A protein surface that mixes exposed hydrophobic side chains with free backbone groups poses two chemical problems at once. A binder must cover the greasy parts closely, and it must replace the water it strips from the polar ones. The site considered here, on a DUF4352 domain-containing protein from Synechocystis, was such a surface.

Target sequence: MTSPISGENQGVIMRVDDIVQDGRRLQLSVNLQNNSAEEVEFLYSFLEVRDQDNNLLSSFADSLPPSLPGDRQVYNGTIELFGPLPDSVRSVSIRLASYPDEKVKLQIDAIPIP

Starting minibinder, 85 residues: NEEEELERAVEEIKEEVEVDDEEAIEEYVREGVSEDEAREALQAALKILENRIRDQIRIAKELGPPYKDAVELLESLLEEVIARQ

The predicted pose of the binder on its target:
């Protein structure tokens, strides 16, 4: 078990717990935790995953809650990268902002790709 | 503007939902992947579409009652996409 790679903003934390490659997909096991008092909402089709050169990669989130309660509980899900990753990809970053006003901006940089 | 963006998104979603799953698999296989890999790619595409539909439902609800018909259409498309997974 490796230490989580994480980003925090406004009391909301995203952590990357594991990185697994399976066929055409690269799967990031992630979790969200909201330590603030306010419910935070996300639109996951606006999730951005980019490589170290800022190129947007094809990805989707799965099993993460669209409405994140301020209950300090951990909610697990995945971010899947799919299609053949170019050989040049060495790391990725994740960006996700709350809806509608982007008050909470989560960012995790330099996630190493095995 | 947001109304034009919603209308465009709904039309794009309708077009993507209309794509036949077996035809999509055949296209992936023609591109050189195995049938198993093609079915995995289809599942990924359906999940992406599901997320997009859920987001557009949320956006349409936030825009309010004038977009009730868009919400109902999107909810119907969501059910279909989930059923195909």
């Amino acid at each position: 078990m490796t230490s989580p790679i994480s980003g925090e903003n406004q009391g909301v934390i995203m952590r990357v717990d594991d990185i697994v490659q399976d066929g055409r997909r690269l799967q990031l096991s992630v979790n969200l935790q909201n330590n603030s008092a306010e419910e935070v909402e996300f639109l996951y089709s606006f999730l951005e995953v980019r490589d170290q050169d800022n190129n947007l990669l094809s990805s989707f989130a799965d099993s993460l809650p669209p409405s994140l309660p301020g209950d300090r509980q951990v909610y697990n899900g995945t971010i899947e990268l799919f299609g053949p990753l170019p050989d040049s990809v060495r790391s990725v970053s994740i960006r996700l902002a709350s809806y509608p006003d982007e008050k909470v901006k989560l960012q995790i940089d330099a996630i190493p790709i095995p | 503007n947001e109304e034009e963006e919603l209308e465009r998104a709904v039309e794009e979603i309708k077009e993507e939902v209309e794509v036949d799953d077996e035809e999509a698999i055949e296209e992936y296989v023609r591109e050189g992947v195995s049938e198993d890999e093609a079915r995995e790619a289809l599942q990924a595409a359906l999940k992406i579409l599901e997320n997009r539909i859920r987001d557009q439902i949320r956006i349409a609800k936030e825009l309010g009652p004038p977009y009730k018909d868009a919400v109902e259409l999107l909810e119907s498309l969501l059910e279909e996409v989930i059923a195909r997974q």

All structures and changes in binding were computed, and none was measured at the bench.

The binder met the target through helix 3. Its A44, K47 and I48 lay over a patch formed by target F60 and F82, N51 and D55 made hydrogen bonds to the target backbone, and R58 and I59 rested against target L43 and Y99. Each variant was made from, and compared with, the best design so far, called the parent.

The predicted effect of D55Y with R58N was far weaker binding. In the parent, D55 hydrogen-bonded to the backbone of target Y44 and S45 and to the S45 side chain, while R58 formed a salt bridge with target E41. The variant could not be placed reliably on the target, and the two edits could not be judged separately.

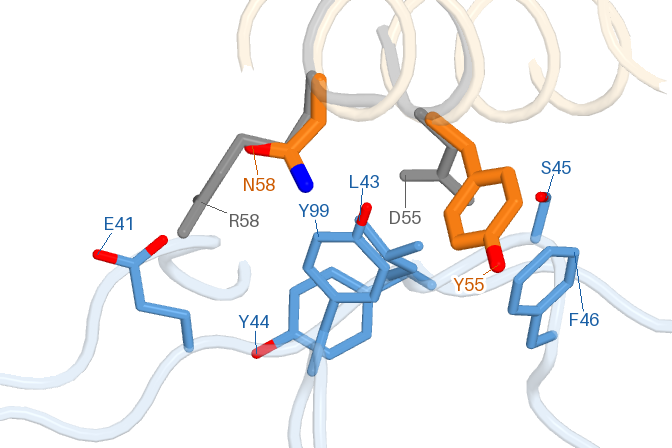
D55Y and R58N are laid onto the parent's pose near target E41, Y44 and S45, with old side chains gray, new ones orange and target residues blue. Each close-up shows one of several predicted models, with close polar atoms joined by dashes; the discussion ignores those that don't recur across predictions.

With V33L and E62H in place, the binder was predicted to bind better. In helix 3, E62 had only grazed target Y99, whereas H62 lay against both Y99 and P100. L33, in a loop, brushed target R24, where valine had made no steady contact. Binder E2 also gained a hydrogen bond to target Y99, and R58 one to the backbone of target P66. A flat imidazole may suit the tyrosine and proline rings, although neither edit was tested alone. This variant became the parent.

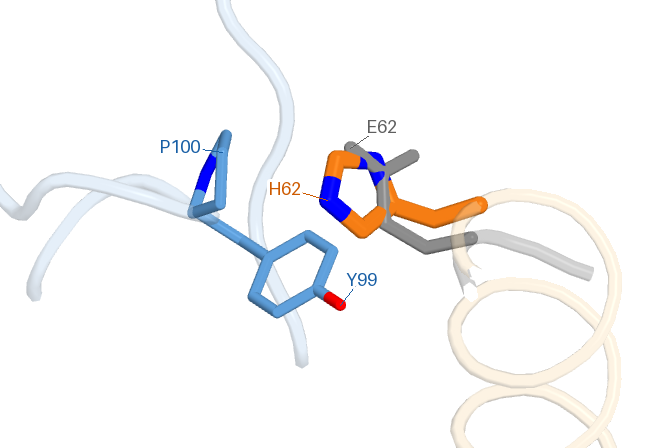
E62H is shown with target Y99 and P100.

The D55W form was expected to grip the target far less tightly, and no dependable pose emerged. A bulky indole probably could neither fit where the aspartate had met target Y44 and S45 nor accept their hydrogen bonds.

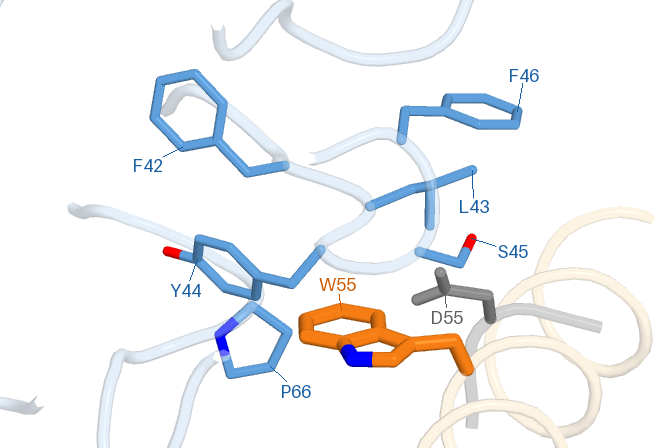
D55W is shown beside target L43, Y44 and S45.

As a result of I59F, much predicted affinity was lost. I59 had touched target L43 and Y99, but the phenylalanine reached only Y99, and binder E2 lost its hydrogen bond to that tyrosine. Both side chains are hydrophobic, so shape was the likely difficulty.

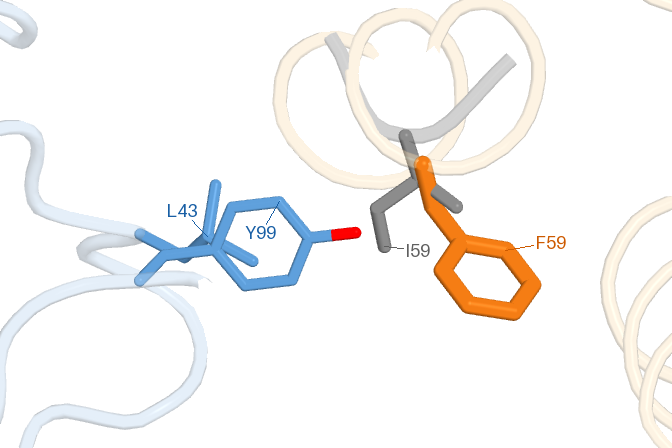
I59F is shown with target L43 and Y99.

The modelled effect of A41F, in helix 3, was that binding stayed about the same. The alanine had no steady partner, while the new ring reached target G83. Elsewhere, binder E37 gained a salt bridge to target R24 and I59 met target F46, but R58 lost its hydrogen bond to target P66. These changes may have cancelled, and the parent was retained.

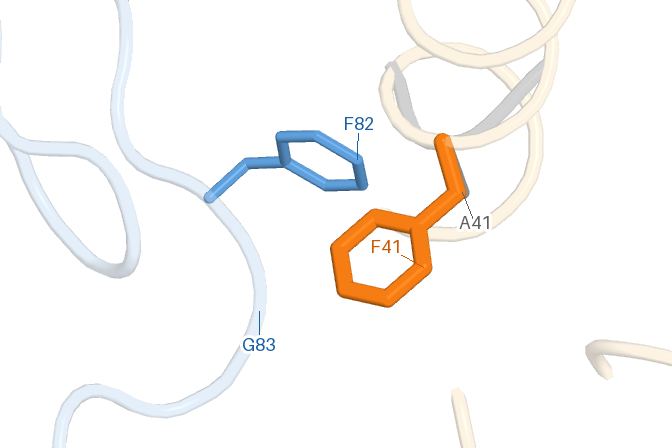
A41F is shown near target F82 and G83.

With I48F in place, the binder was predicted to bind worse. In this parent I48 contacted only target F60, and the phenylalanine added S45 and F82. Binder D55, however, no longer packed against S45, which suggested that the larger ring disturbed its neighbours.

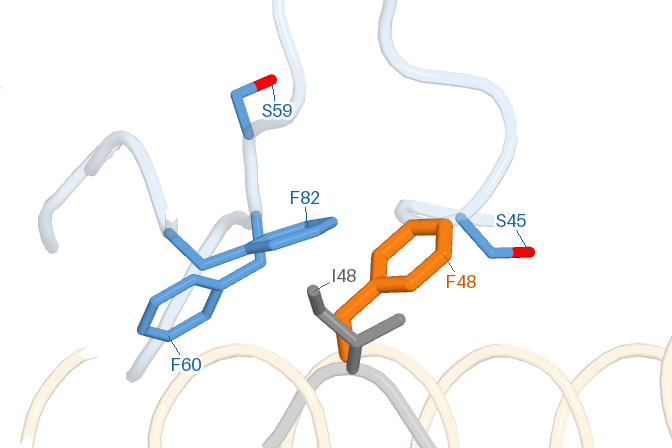
I48F is shown among target S45, F60 and F82.

The I48V form was predicted to hold the target more tightly. Although one carbon smaller, valine touched both target F60 and F82, where isoleucine had touched F60 alone. Less bulk may have let the helix settle against the two rings, consistent with the result for I48F. V48 was carried forward.

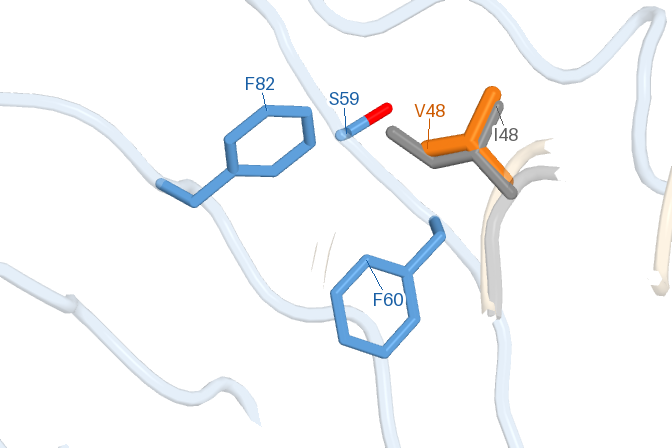
I48V is shown with target S59, F60 and F82.

As a result of D55M, computed affinity fell sharply, and the binder's position became uncertain. Methionine is flexible, but it offers no good substitute for the carboxylate oxygens that had engaged target Y44 and S45.

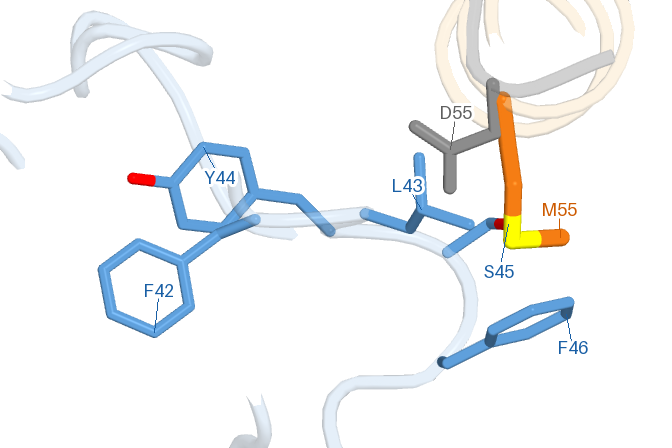
D55M is laid onto the parent's pose beside target L43, Y44 and S45.

The expected effect of V48I with D55N was far weaker binding, with no trustworthy pose. V48I merely restored the previous parent, which had docked with I48 against target F60, so the collapse pointed to D55N. Asparagine is nearly the size of aspartate, but it is neutral and replaces one acceptor oxygen with a donor. Target Y44 and S45, at the start of a helical turn, probably favored a negatively charged acceptor.

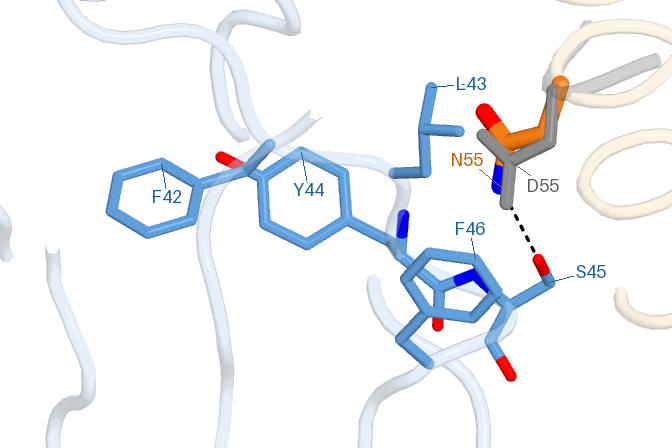
D55N is shown with target Y44, S45 and F46.

With N51F in place, the binder was predicted to bind far worse. The hydrogen bond from N51 to the backbone of target A61 gave way to a ring lying against target D62, and binder K47 lost its salt bridge to D62. The new contact apparently could not repay those polar interactions.

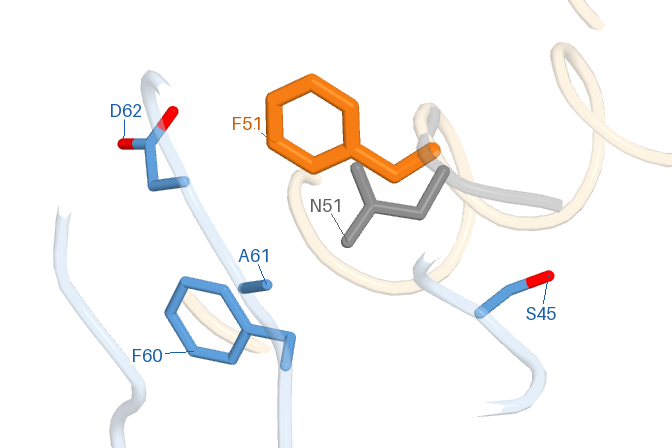
N51F is shown near target F60, A61 and D62.

The R52Y form was expected to grip about as tightly as the parent. At this helix 3 position, arginine had skimmed target S45 and tyrosine made fuller contact. The extra packing brought no evident benefit, and the edit was not kept.

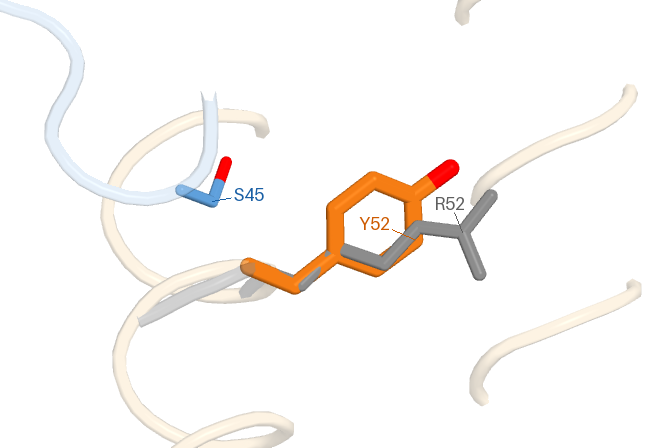
R52Y is shown beside target S45.

As a result of R52K with R58I, predicted affinity was gained. K52, like the arginine, scarcely reached target S45. I58 gave up the salt bridge to target E41 and the hydrogen bond to the P66 backbone, and nestled among target L43, P66 and Y99. Binder E2 and N51 added packing against target Y99 and S45, respectively. A branched hydrocarbon may suit the largely nonpolar surroundings of position 58, since exposed salt bridges often contribute little, but the gain belonged to the pair. Both edits entered the parent.

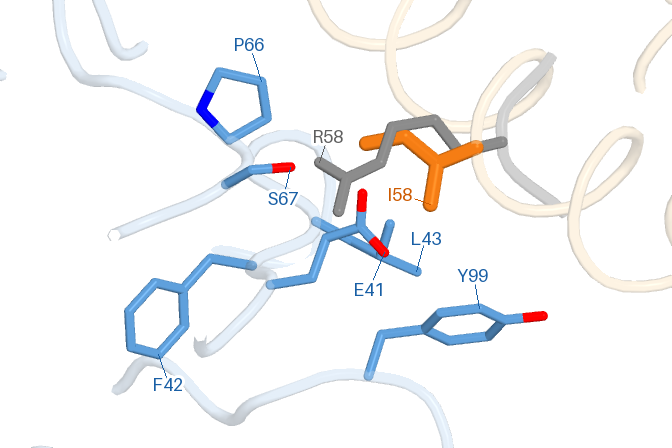
R58I is shown among target E41, L43, P66 and Y99.

The computed effect of D55E was far weaker binding, again without a reliable pose. Glutamate kept the charge but added a methylene group. The hydrogen bonds to target Y44 and S45 therefore seemed to depend on exact reach as well as charge.

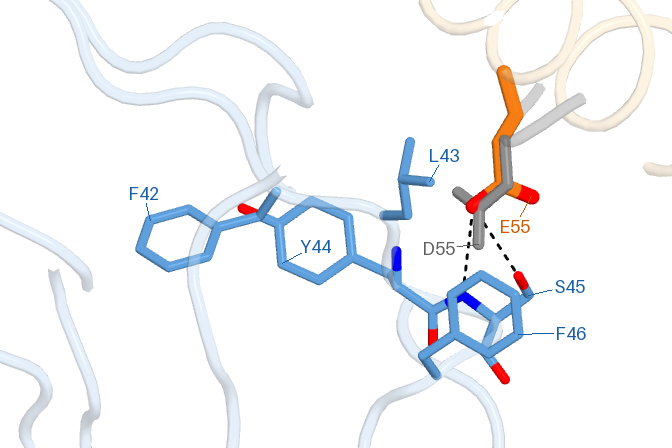
D55E is shown with target L43, Y44 and S45.

With E2Q and V48I in place, the binder was expected to bind worse. E2, in helix 1, had packed against target Y99 and hydrogen-bonded to it, whereas Q2 made only glancing contact. I48 kept target F60 but lost F82, and binder I58 lost target P66. The result agreed with the earlier preference for valine, leaving the share due to E2Q unknown.

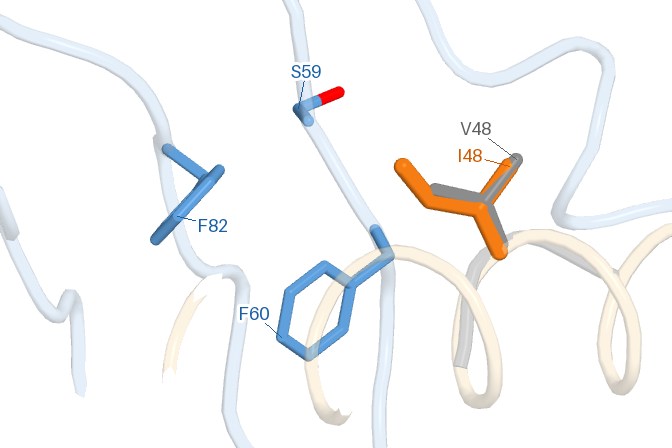
V48I is shown beside target F60 and F82.

The form carrying N51T and L63G was predicted to grip far less tightly. T51 touched target Y44 and S45 but missed the A61 backbone. Position 63, also in helix 3, had no steady target contact before or after. Elsewhere, binder E2 parted from target Y99, and H62 lost target P100 while gaining a hydrogen bond to target E41. Glycine may have loosened the helix, but this variant alone could not apportion the loss.

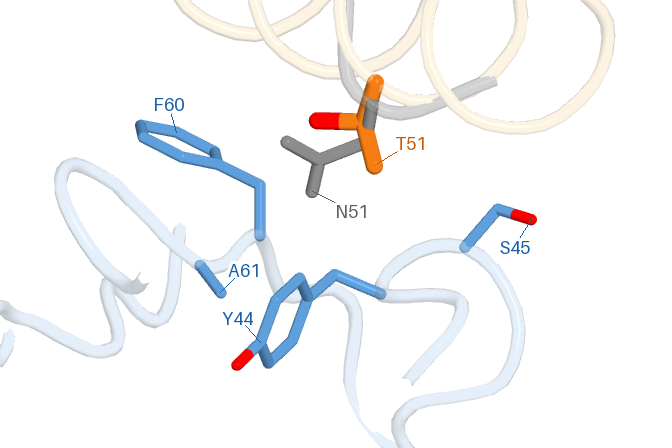
N51T is shown with target Y44, S45 and A61.

As a result of A44G with H62L, a large amount of modelled affinity was lost. Without the alanine methyl group, position 44 hardly met target F60 and F82. L62 kept target Y99 but not P100, and binder E2 and E37 lost their contacts with target Y99 and R24, respectively. Packing thinned at both ends of the interface, so either edit could have been responsible.

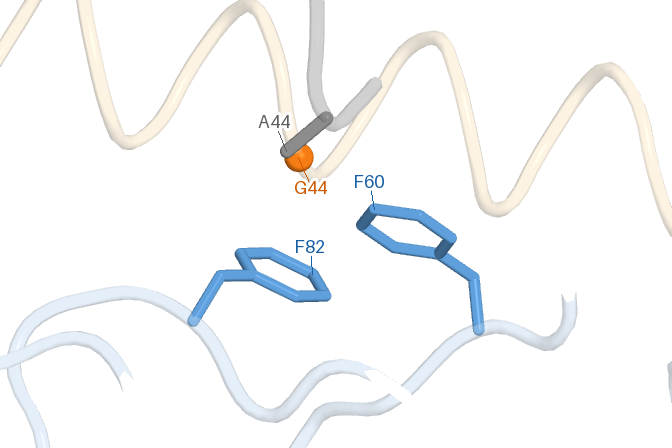
A44G is shown with target F60 and F82.

The predicted effect of I58R with L78I was weaker binding. R58 recovered the salt bridge to target E41 and hydrogen-bonded to the backbone of target F42 and P66, but lacked the isoleucine's contact with Y99. Position 78, in helix 4, made no steady target contact in either form. This supported a preference for nonpolar packing at 58, although an effect of L78I on the fold could not be excluded.

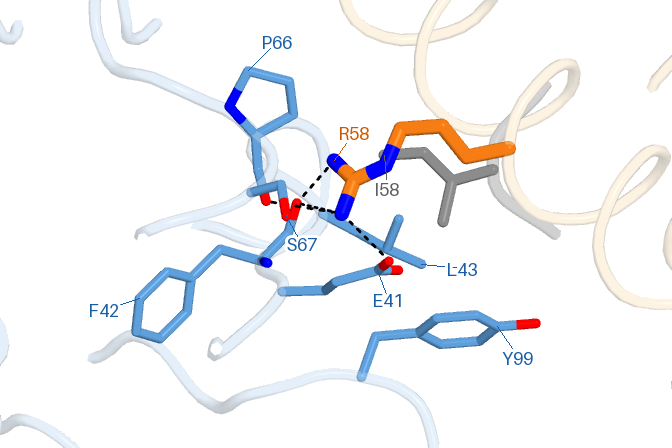
I58R is shown among target E41, F42, P66 and Y99.

With N51T alone in place, the binder was predicted to bind worse. Threonine again lay against target Y44 and S45, apparently too short to bond with the A61 backbone, and binder K47 lost its packing against target D62. The decline was smaller than when L63G was also present, suggesting that the glycine had carried a cost of its own.

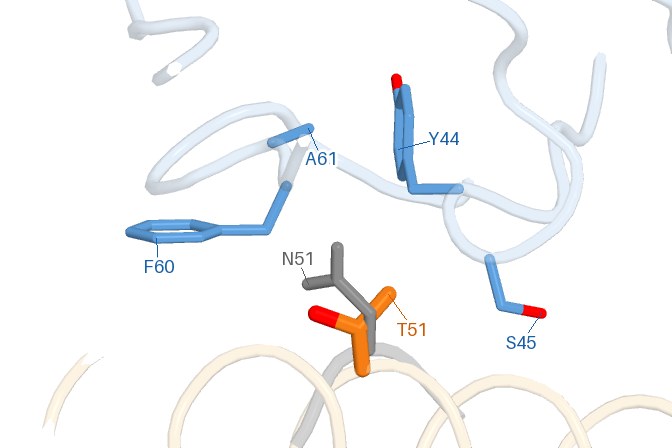
N51T is shown near target Y44, S45, F60 and A61.

The best design overall carried V33L, I48V, R52K, R58I and E62H. It ranked far above the start in predicted binding, and its interface was modelled with confidence.

Final sequence: NEEEELERAVEEIKEEVEVDDEEAIEEYVREGLSEDEAREALQAALKVLENKIRDQIIIAKHLGPPYKDAVELLESLLEEVIARQ

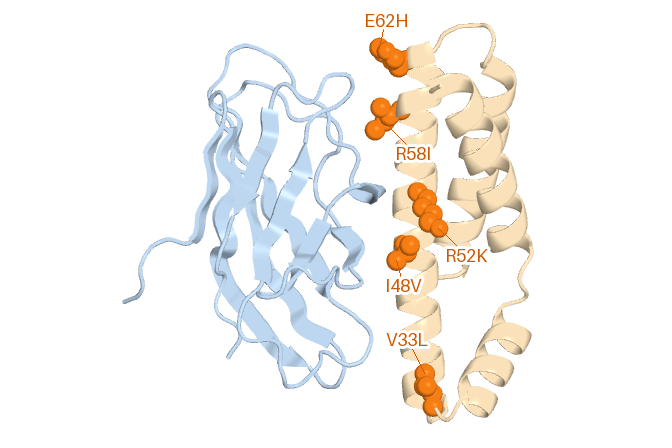
The whole final complex is shown with the target pale blue, the binder pale orange and the side chains that differ from the start as orange spheres.

Against this target, the predictions favored a helix with a precise polar centre and compact packing on either side. At the centre, binder position 55 called for aspartate to engage target Y44 and S45, and even asparagine and glutamate were poor substitutes. Position 51 did best with asparagine, which reached the backbone of target A61.

On one side, the small hydrophobic A44 and V48 covered target F60 and F82, while K47 paired with target D62. On the other, I58 and I59 covered target L43 and Y99, H62 lay against target Y99 and P100, and E2 hydrogen-bonded to Y99. The support for the choices at binder positions 2, 44, 58 and 62 came only from paired edits, and K47 was never varied. The predictions argued against replacing D55 or N51, against phenylalanine at 48 or 59, and, less certainly, against glycine within helix 3. Aromatic rings added at 41 or 52 made more contact but offered no predicted advantage.